# Side-chain replacements in an antibody Fv against ribosomal processing cysteine protease Prp

The target is ribosomal processing cysteine protease Prp.

Target sequence: MKRSRSPKPARSPLLVLFQRQARDIVAFEVRGHAGFAPAGSDLVCAAVSALVLASAEGLKRHCAAHAVVLDSGERYQLTLPEGGGSAAQAVLKTMLTGLRAVGRAYPGYMRIRQARLLPTGSRERPKKRRSRAV

Starting Fv, numbered sequentially along each chain: VH: QVQLQQSGAELVKPGASVKISCKASGVTSTSYIFNWVKQRPGKGLEWIGQIDLRKGRINYNGKFKGKATLTADKSSSTAYMQLSSLSSEDSAVYFCARNTTSNSRGPFEYWGQGTSVTVSS VL: DIQMTQTTSSLSASLGDRVTISCRASQDIFLLGNWYQQKPDGTVKLLIYYALKLQSGVPSRFSGSGSGTDYSLTISNLEQEDIATYFCQQTFTENSTFGGGTKLEIK

Predicted structure:
């Protein structure tokens, strides 16, 4: 059985944005619709939703990661203001791997971008610390 | 209830230095991150930098590198900011503000009363 | 650096009104936006954090909304004590930035 494309070619693909700090994922956003099929039958949107929601639960239940989440139906955002450690990164990087697989299976229905969150140029003292002098 | 008490107003000459203190008091033991904020008359708020007393980390707004120096005394829960080579552009109210967690991206939950610095010839 | 823009610098409203103050970030701040009130005497207090969460001790007539680059603070049933300047802030990057402020006055 062949999959049919959406009859709405002017629609944007599902957009996924990951925010990185060094190698870590610190936030992501999913917005829009894939337009693969009508709502309720869109396999691309369903696959993305399953990956996103399972990952969010995994962060909460298995990583003790404090996430700030918005789910408006049109947009899903998740941010880890404190990070979540190596377990949270494993969950998030697995989600990214899964999303890439969906994107390969359904070309043109999803676009994944990554951006890096750079430090402001502030100094950091990672070496031996003396008492803070006046 | 956490309170932040800042040192009093300063009137200083151009080229001088000034050191402002911010002492935290109250019932919490989680008071680790102090932020400093500048407000010039009729202007908005500018973040200067933060110091994490637990981790020893200091982050500066690049605009204030070389101008501001942040230090702290963990035993007295006091943060300090020194402003050097003062000019009229440094005339402002300076606030300290504190996160109650180790979260460097956290909100500024508690604010000091502000310290007015006036640079005049 | 992320610019935070409050296009409205001042705003007048009547007691009991619903007031909305807008803030736009120059890029996505992933819900790491906060709102502060500065009273005329200069005192500053946190109202809303992480875009949506009401700080303890703040009246429930205050609420935050938004996502992505667009954020808002809403004051329902405006009261005399709400005369203040309101600032948005992003803490998504380590170089935190504030909006220019919106001064709220009662007609």
């Amino acid at each position: 059985m062949k999959r049919s494309r959406s009859p709405k070619p002017a629609r944007s693909p599902l957009l996924v944005l990951f925010q990185r700090q060094a190698r870590d994922i610190v936030a992501f956003e999913v917005r829009g619709h894939a337009g693969f099929a009508p709502a309720g039958s869109d396999l691309v949107c369903a696959a993305v939703s399953a990956l996103v929601l399972a990952s969010a639960e995994g962060l909460k239940r298995h990583c003790a990661a404090h996430a700030v989440v918005l789910d408006s139906g049109e947009r899903y955002q998740l941010t880890l203001p404190e990070g979540g450690g190596s377990a949270a990164q494993a969950v998030l990087k697995t989600m990214l791997t899964g999303l890439r697989a969906v994107g390969r299976a359904y070309p043109g229905y999803m676009r994944i971008r990554q951006a890096r969150l750079l430090p402001t140029g502030s100094r950091e003292r990672p070496k031996k610390r003396r008492s803070r002098a006046v | 209830q956490v309170q932040l008490q800042q040192s009093g107003a300063e009137l200083v000459k151009p080229g001088a230095s000034v050191k402002i203190s911010c002492k935290a008091s109250g019932v919490t033991s989680t008071s680790y991150i102090f932020n400093w904020v500048k407000q010039r008359p009729g202007k908005g708020l500018e973040w200067i930098g933060q110091i994490d007393l637990r981790k020893g980390r200091i982050n500066y707004n690049g605009k204030f590198k070389g101008k501001a120096t942040l230090t702290a005394d963990k035993s007295s829960s006091t943060a300090y900011m020194q402003l050097s080579s003062l000019s009229s552009e440094d005339s402002a109210v300076y606030f300290c503000a504190r996160n109650t967690t180790s979260n460097s991206r956290g909100p500024f939950e508690y604010w000091g009363q502000g310290t007015s610095v006036t640079v005049s010839s | 650096d992320i610019q935070m823009t409050q296009t409205t610098s001042s705003l007048s409203a009547s007691l009991g009104d619903r007031v909305t103050i807008s803030c736009r970030a120059s890029q996505d701040i992933f819900l790491l936006g906060n709102w502060y009130q500065q009273k005329p005497d200069g005192t500053v207090k946190l109202l809303i954090y992480y875009a949506l969460k009401l700080q303890s001790g703040v009246p429930s007539r205050f609420s935050g909304s938004g996502s992505g680059t667009d954020y808002s603070l809403t004051i329902s049933n405006l009261e005399q004590e709400d005369i203040a300047t309101y600032f948005c802030q992003q803490t998504f990057t380590e170089n935190s930035t504030f909006g220019g402020g919106t001064k709220l006055e009662i007609k």

All structures and effects on binding are computed from a model's assessment of the interface, and none is measured.

## Light-chain leucine 32 to asparagine

Light-chain Leu32, in CDR-L1, rests against target Thr79 and Pro81. The change to asparagine is predicted to hurt binding. The mutant has no reliably modelled pose. Asparagine is close to leucine in size but polar, so it probably suits the nonpolar proline ring less well.

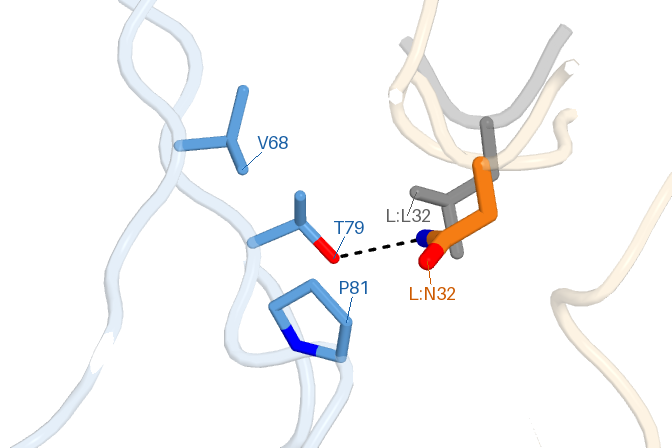
Light-chain leucine 32 to asparagine near target Val68, Thr79 and Pro81, with the old side chain gray, the new one orange and target residues blue. The close-ups each come from a single predicted structure, whose polar contacts are dashed; a bond that most other predictions lack is treated as absent in the text.

## Light-chain leucine 31 to glutamate

The neighboring Leu31 lies on a target strand, against Val68, Val69 and Leu70. The model suggests that glutamate leaves affinity far lower than before. It cannot place the mutant with confidence, plausibly because burying a charge against these hydrophobic residues is costly.

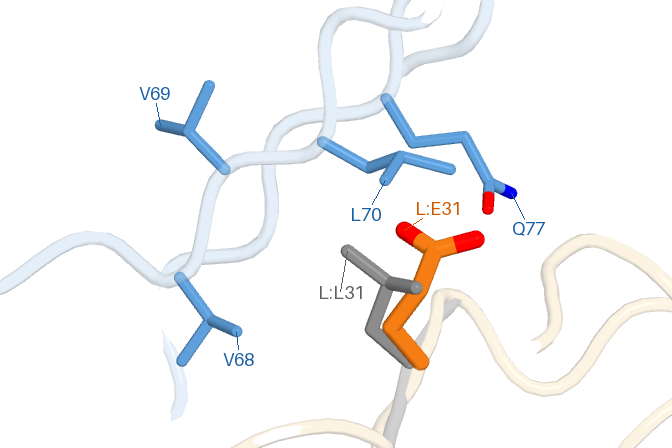
Light-chain leucine 31 to glutamate, laid onto the earlier pose, with target Val68, Val69, Leu70 and Gln77.

## Light-chain tyrosine 50 to arginine

Light-chain Tyr50, in CDR-L2, covers target Val68 and Pro81. The arginine mutant shows a large predicted loss of affinity. Its pose is uncertain. A flexible, charged side chain probably cannot reproduce the fit of a flat ring against these nonpolar residues.

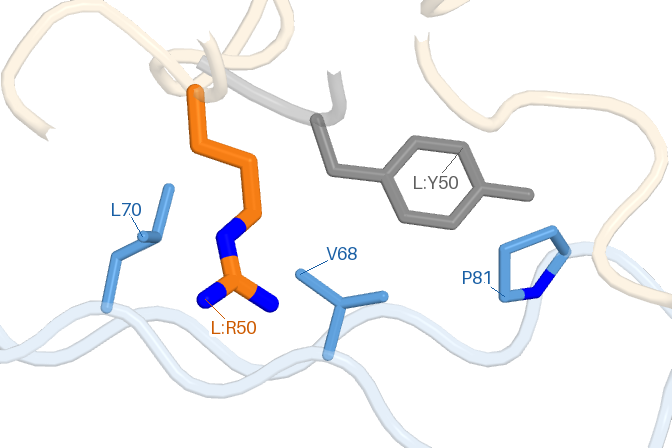
Light-chain tyrosine 50 to arginine, with target Val68, Leu70 and Pro81.

## Heavy-chain lysine 55 to proline

Heavy-chain Lys55, in CDR-H2, only grazes target Arg129. In the model, proline seems not to matter for binding. The pose shifts and Pro55 makes no lasting contact, suggesting that the lysine contributes little. The starting design remains the incumbent, the best design so far.

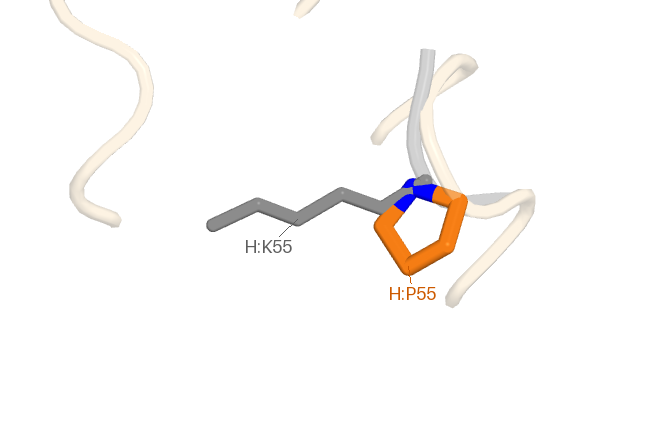
Heavy-chain lysine 55 to proline, with the old binder laid onto the new pose and no target residue close enough to draw.

## Light-chain tyrosine 50 to isoleucine

This replacement puts isoleucine where the tyrosine ring meets target Val68 and Pro81. It is predicted to hurt binding badly. No dependable pose emerges. Since both isoleucine and arginine fare poorly, hydrophobicity alone seems insufficient, and the ring's shape may matter.

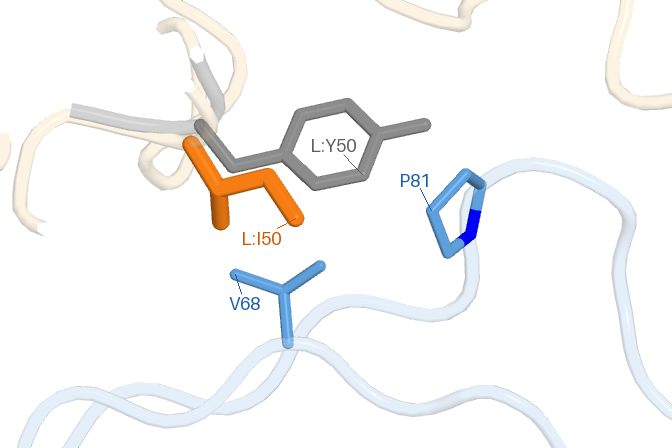
Light-chain tyrosine 50 to isoleucine, with target Val68 and Pro81.

## Heavy-chain serine 104 to lysine

Heavy-chain Ser104, in CDR-H3, has no consistent contact with the target. The model suggests that lysine leaves affinity higher than before, and this mutant becomes the incumbent. The pose shifts and Lys104 just brushes target Gln21, too faint a contact to explain the gain.

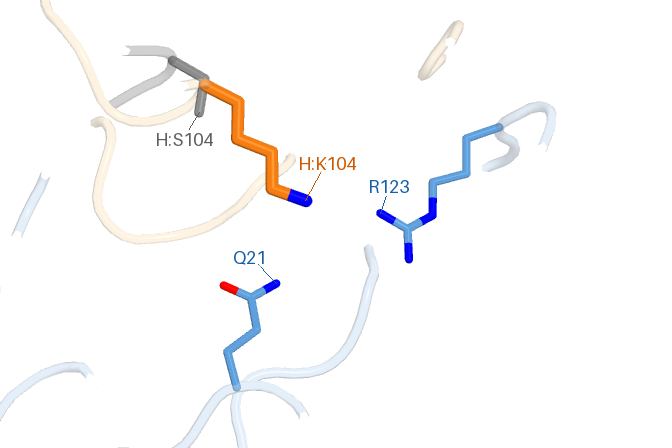
Heavy-chain serine 104 to lysine, with target Gln21 and Arg123.

## Light-chain phenylalanine 92 to leucine

Light-chain Phe92, in CDR-L3, sits against target Gln19 and Leu117. The leucine mutant shows a predicted loss of affinity. Leu92 touches only Leu117, and the pose moves. Light-chain Asp28 loses its hydrogen bond to target Gln77, and light-chain Ser67 leaves target Leu70. The larger ring may steady the light chain by spanning both of its partners.

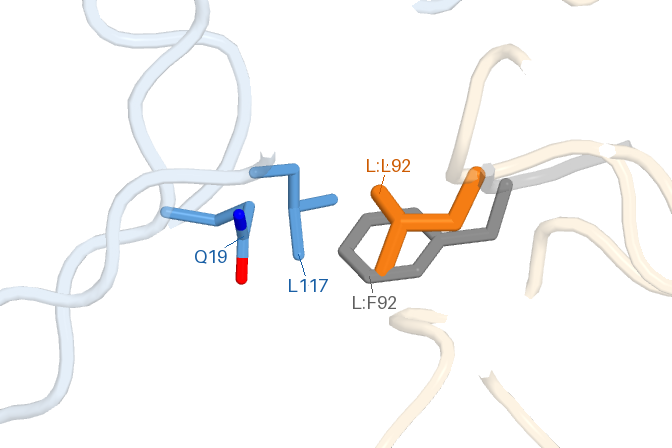
Light-chain phenylalanine 92 to leucine, with target Gln19 and Leu117.

## Heavy-chain arginine 57 to glutamate

Heavy-chain Arg57, in CDR-H2, makes marginal contact with target Glu124. Glutamate is predicted to help binding, and the replacement joins Lys104 in the incumbent. Glu57 forms a salt bridge with target Arg123, and its negative charge probably suits the target's arginine-rich tail. Heavy-chain Trp47 and Arg105 also gain contacts with target Thr120 and Pro81, respectively, while light-chain Glu94 hydrogen-bonds to the backbone of that threonine.

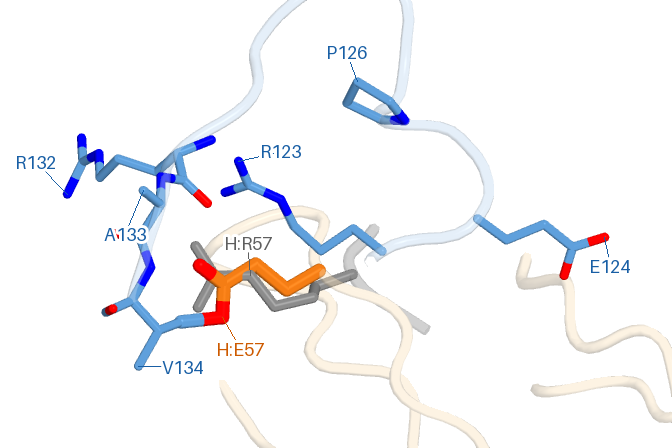
Heavy-chain arginine 57 to glutamate, with target Arg123, Glu124, Pro126 and Arg132 among the residues drawn.

## Light-chain lysine 53 to arginine

Light-chain Lys53, in CDR-L2, has no regular partner on the target. The change to arginine is predicted to weaken binding sharply. Arg53 also lacks a partner, and heavy-chain Asn103 gains a hydrogen bond to the backbone of target Pro81. These contacts do not account for the loss.

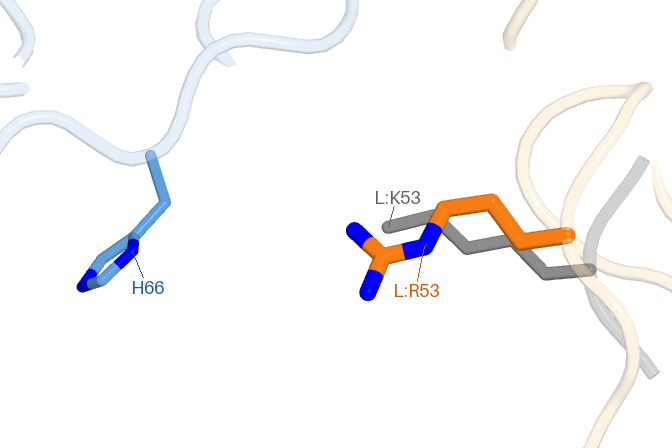
Light-chain lysine 53 to arginine, with target His66.

## Heavy-chain asparagine 103 to arginine

Heavy-chain Asn103, in CDR-H3, lies against target Pro81 and Glu82, and its backbone hydrogen-bonds to the latter. The model suggests that arginine leaves affinity lower than before. Arg103 hydrogen-bonds to target His66 and still touches Glu82, which gains bonds from the backbones of heavy-chain Lys104 and Arg105.

However, the pose shifts, parting heavy-chain Trp47 from target Thr120, light-chain Phe30 from target Glu29, and light-chain Ser67 from target Leu70. Accommodating the longer side chain may cost more than the new bonds return.

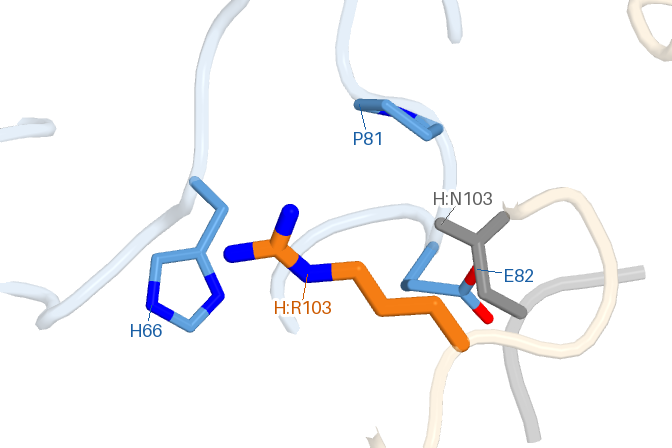
Heavy-chain asparagine 103 to arginine, with target His66, Pro81 and Glu82.

## Light-chain tyrosine 50 to valine

Here valine replaces the ring lying on target Val68 and Pro81. The mutant shows a steep predicted loss of affinity. As with arginine and isoleucine, the pose is unresolved. All three lack the aromatic ring and its hydroxyl, so either feature could be what the site needs.

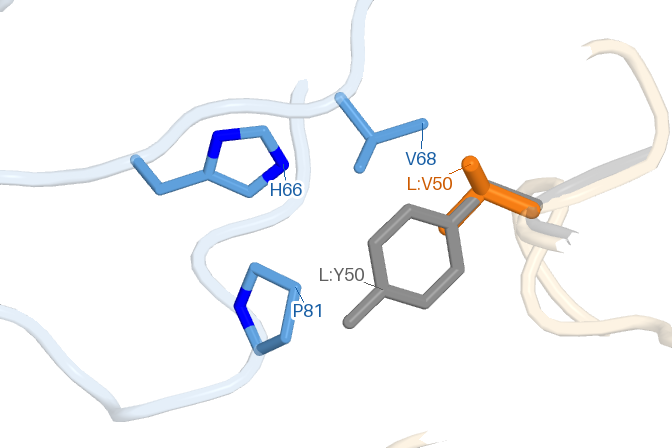
Light-chain tyrosine 50 to valine, laid onto the earlier pose, with target His66, Val68 and Pro81.

## Light-chain leucine 31 to phenylalanine

In the incumbent, Leu31 contacts target Val68 and Leu70. In the model, phenylalanine seems to hurt binding greatly. Phe31 additionally reaches target Val69 and Gln77, but the pose changes. Several new hydrogen bonds form around target Pro81 and Glu82, while heavy-chain Trp47, Asn103 and Arg105 lose packing contacts. The ring may be too bulky to preserve the overall fit.

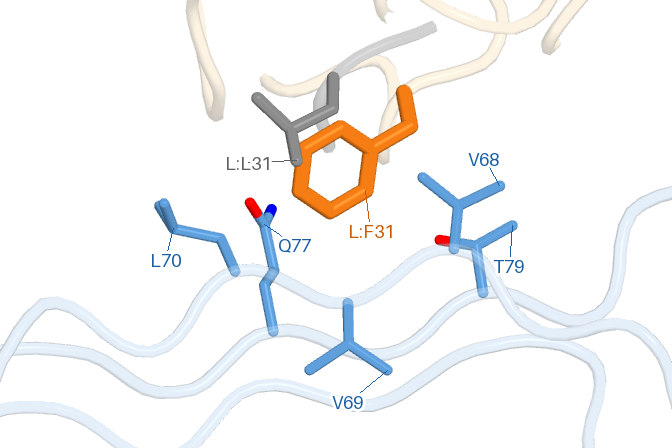
Light-chain leucine 31 to phenylalanine, with target Val68, Val69, Leu70, Gln77 and Thr79.

## Light-chain leucine 31 to tryptophan

Tryptophan takes the place of the same leucine against target Val68 and Leu70. The change is predicted to hurt binding severely. The model finds no trustworthy pose. Together with the glutamate and phenylalanine mutants, this suggests that the site needs a side chain that is both nonpolar and modest in size.

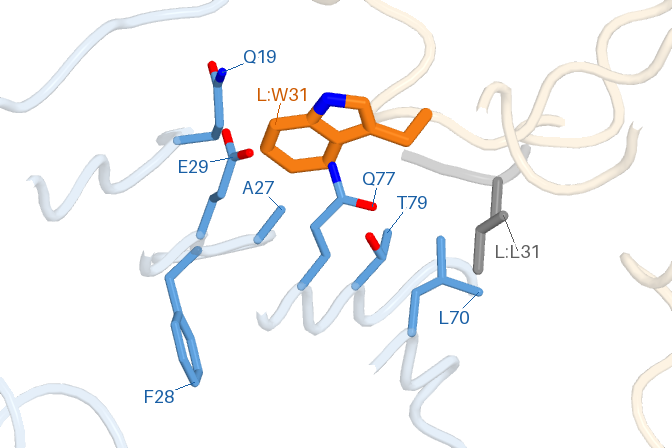
Light-chain leucine 31 to tryptophan, with target Glu29, Leu70, Gln77 and Thr79 among the residues drawn.

## Light-chain aspartate 28 to tyrosine

Light-chain Asp28, in CDR-L1, hydrogen-bonds to target Gln77 and lies near the like charge of target Glu29. The model suggests that tyrosine leaves affinity much lower than before. Tyr28 rests on Glu29 and hydrogen-bonds to target Arg31, but the Gln77 bond is gone. The pose shifts, and heavy-chain Arg105 leaves target Pro81. The aspartate's short polar link may be worth more than relief from charge repulsion.

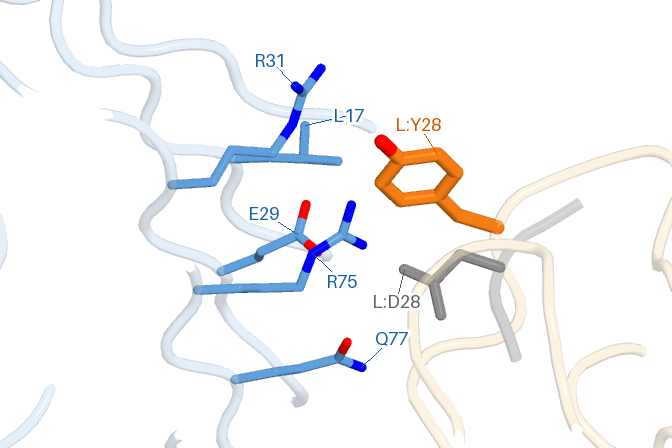
Light-chain aspartate 28 to tyrosine, with target Leu17, Glu29, Arg31, Arg75 and Gln77.

## Light-chain leucine 32 to histidine

In the incumbent, Leu32 touches target Val68 and Thr79. The histidine mutant shows a large predicted loss of affinity. Its placement is uncertain. Histidine and asparagine both bring polar groups to a largely nonpolar patch, and the rigid ring may add a shape mismatch.

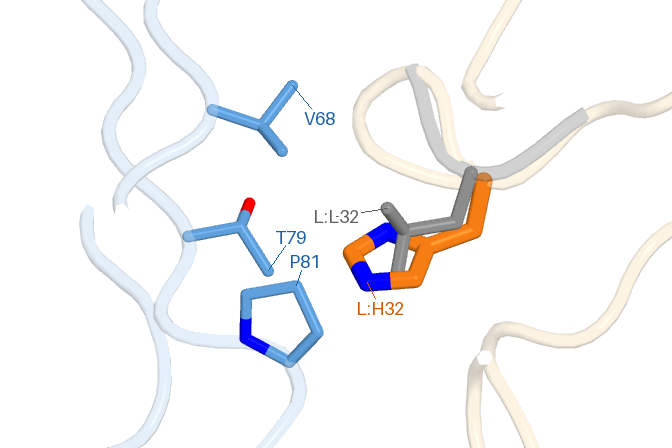
Light-chain leucine 32 to histidine, laid onto the earlier pose, with target Val68, Thr79 and Pro81.

## Light-chain phenylalanine 30 to tyrosine

Light-chain Phe30, in CDR-L1, lies across target Gln19, Ala27, Glu29 and Gln77, and its backbone hydrogen-bonds to target Thr79. In the model, tyrosine seems to help binding, and the replacement is kept. Tyr30 retains the ring contacts and hydrogen-bonds to Gln19, although the Thr79 bond no longer appears. The hydroxyl probably exploits a polar partner without disturbing the ring's fit.

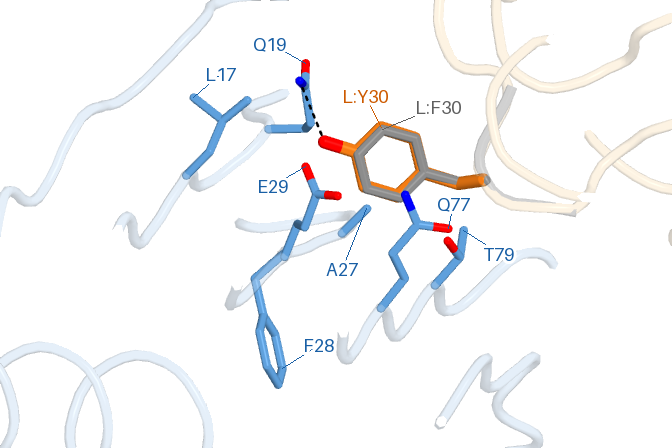
Light-chain phenylalanine 30 to tyrosine, with target Gln19, Ala27, Glu29, Gln77 and Thr79 among the residues drawn.

## The best design

The best design combines heavy-chain serine 104 to lysine, heavy-chain arginine 57 to glutamate and light-chain phenylalanine 30 to tyrosine. It is predicted to bind far better than the starting design, with moderate confidence in the modelled interface.

Final sequences: VH: QVQLQQSGAELVKPGASVKISCKASGVTSTSYIFNWVKQRPGKGLEWIGQIDLRKGEINYNGKFKGKATLTADKSSSTAYMQLSSLSSEDSAVYFCARNTTSNKRGPFEYWGQGTSVTVSS VL: DIQMTQTTSSLSASLGDRVTISCRASQDIYLLGNWYQQKPDGTVKLLIYYALKLQSGVPSRFSGSGSGTDYSLTISNLEQEDIATYFCQQTFTENSTFGGGTKLEIK

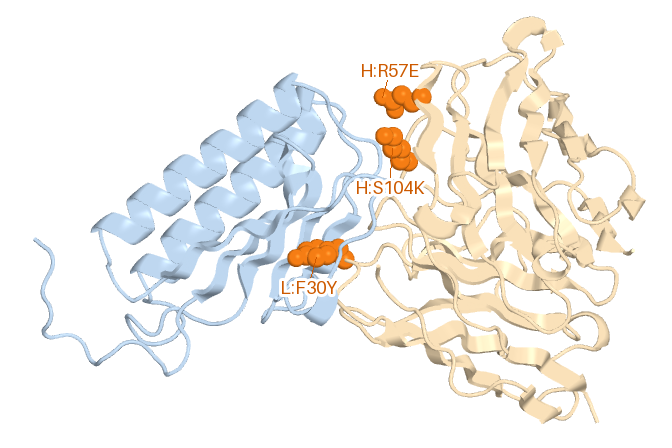
The whole final complex, with the target pale blue, the binder pale orange and the side chains that differ from the start as orange spheres.

## What the predictions favor against Prp

The light chain carries most of the modelled interface. The predictions favor leucines at light-chain positions 31 and 32 and tyrosine at 50, which together cover target Val68, Leu70, Thr79 and Pro81. They also favor light-chain Tyr30 and Phe92, whose rings both meet target Gln19 and Ala27. Light-chain Asp28 supplies a hydrogen bond to target Gln77 and, in the final model, a salt bridge to target Arg75.

On the heavy chain, Asn103 and Arg105 contact target Glu82, Gln21 and Pro81, with asparagine preferred over arginine at 103. Heavy-chain Asn59 and Tyr60 join light-chain Glu94 at the target's Thr120–Gly121 loop. Heavy-chain Glu57 and Lys104 are favored, although neither is among the final model's main contacts.

On the light chain, the predictions argue against charge or large rings at 31, polar residues at 32, ring removal at 50 or 92, tyrosine at 28 and, for unclear reasons, arginine at 53. They favor preserving the existing fit over adding contacts that displace it.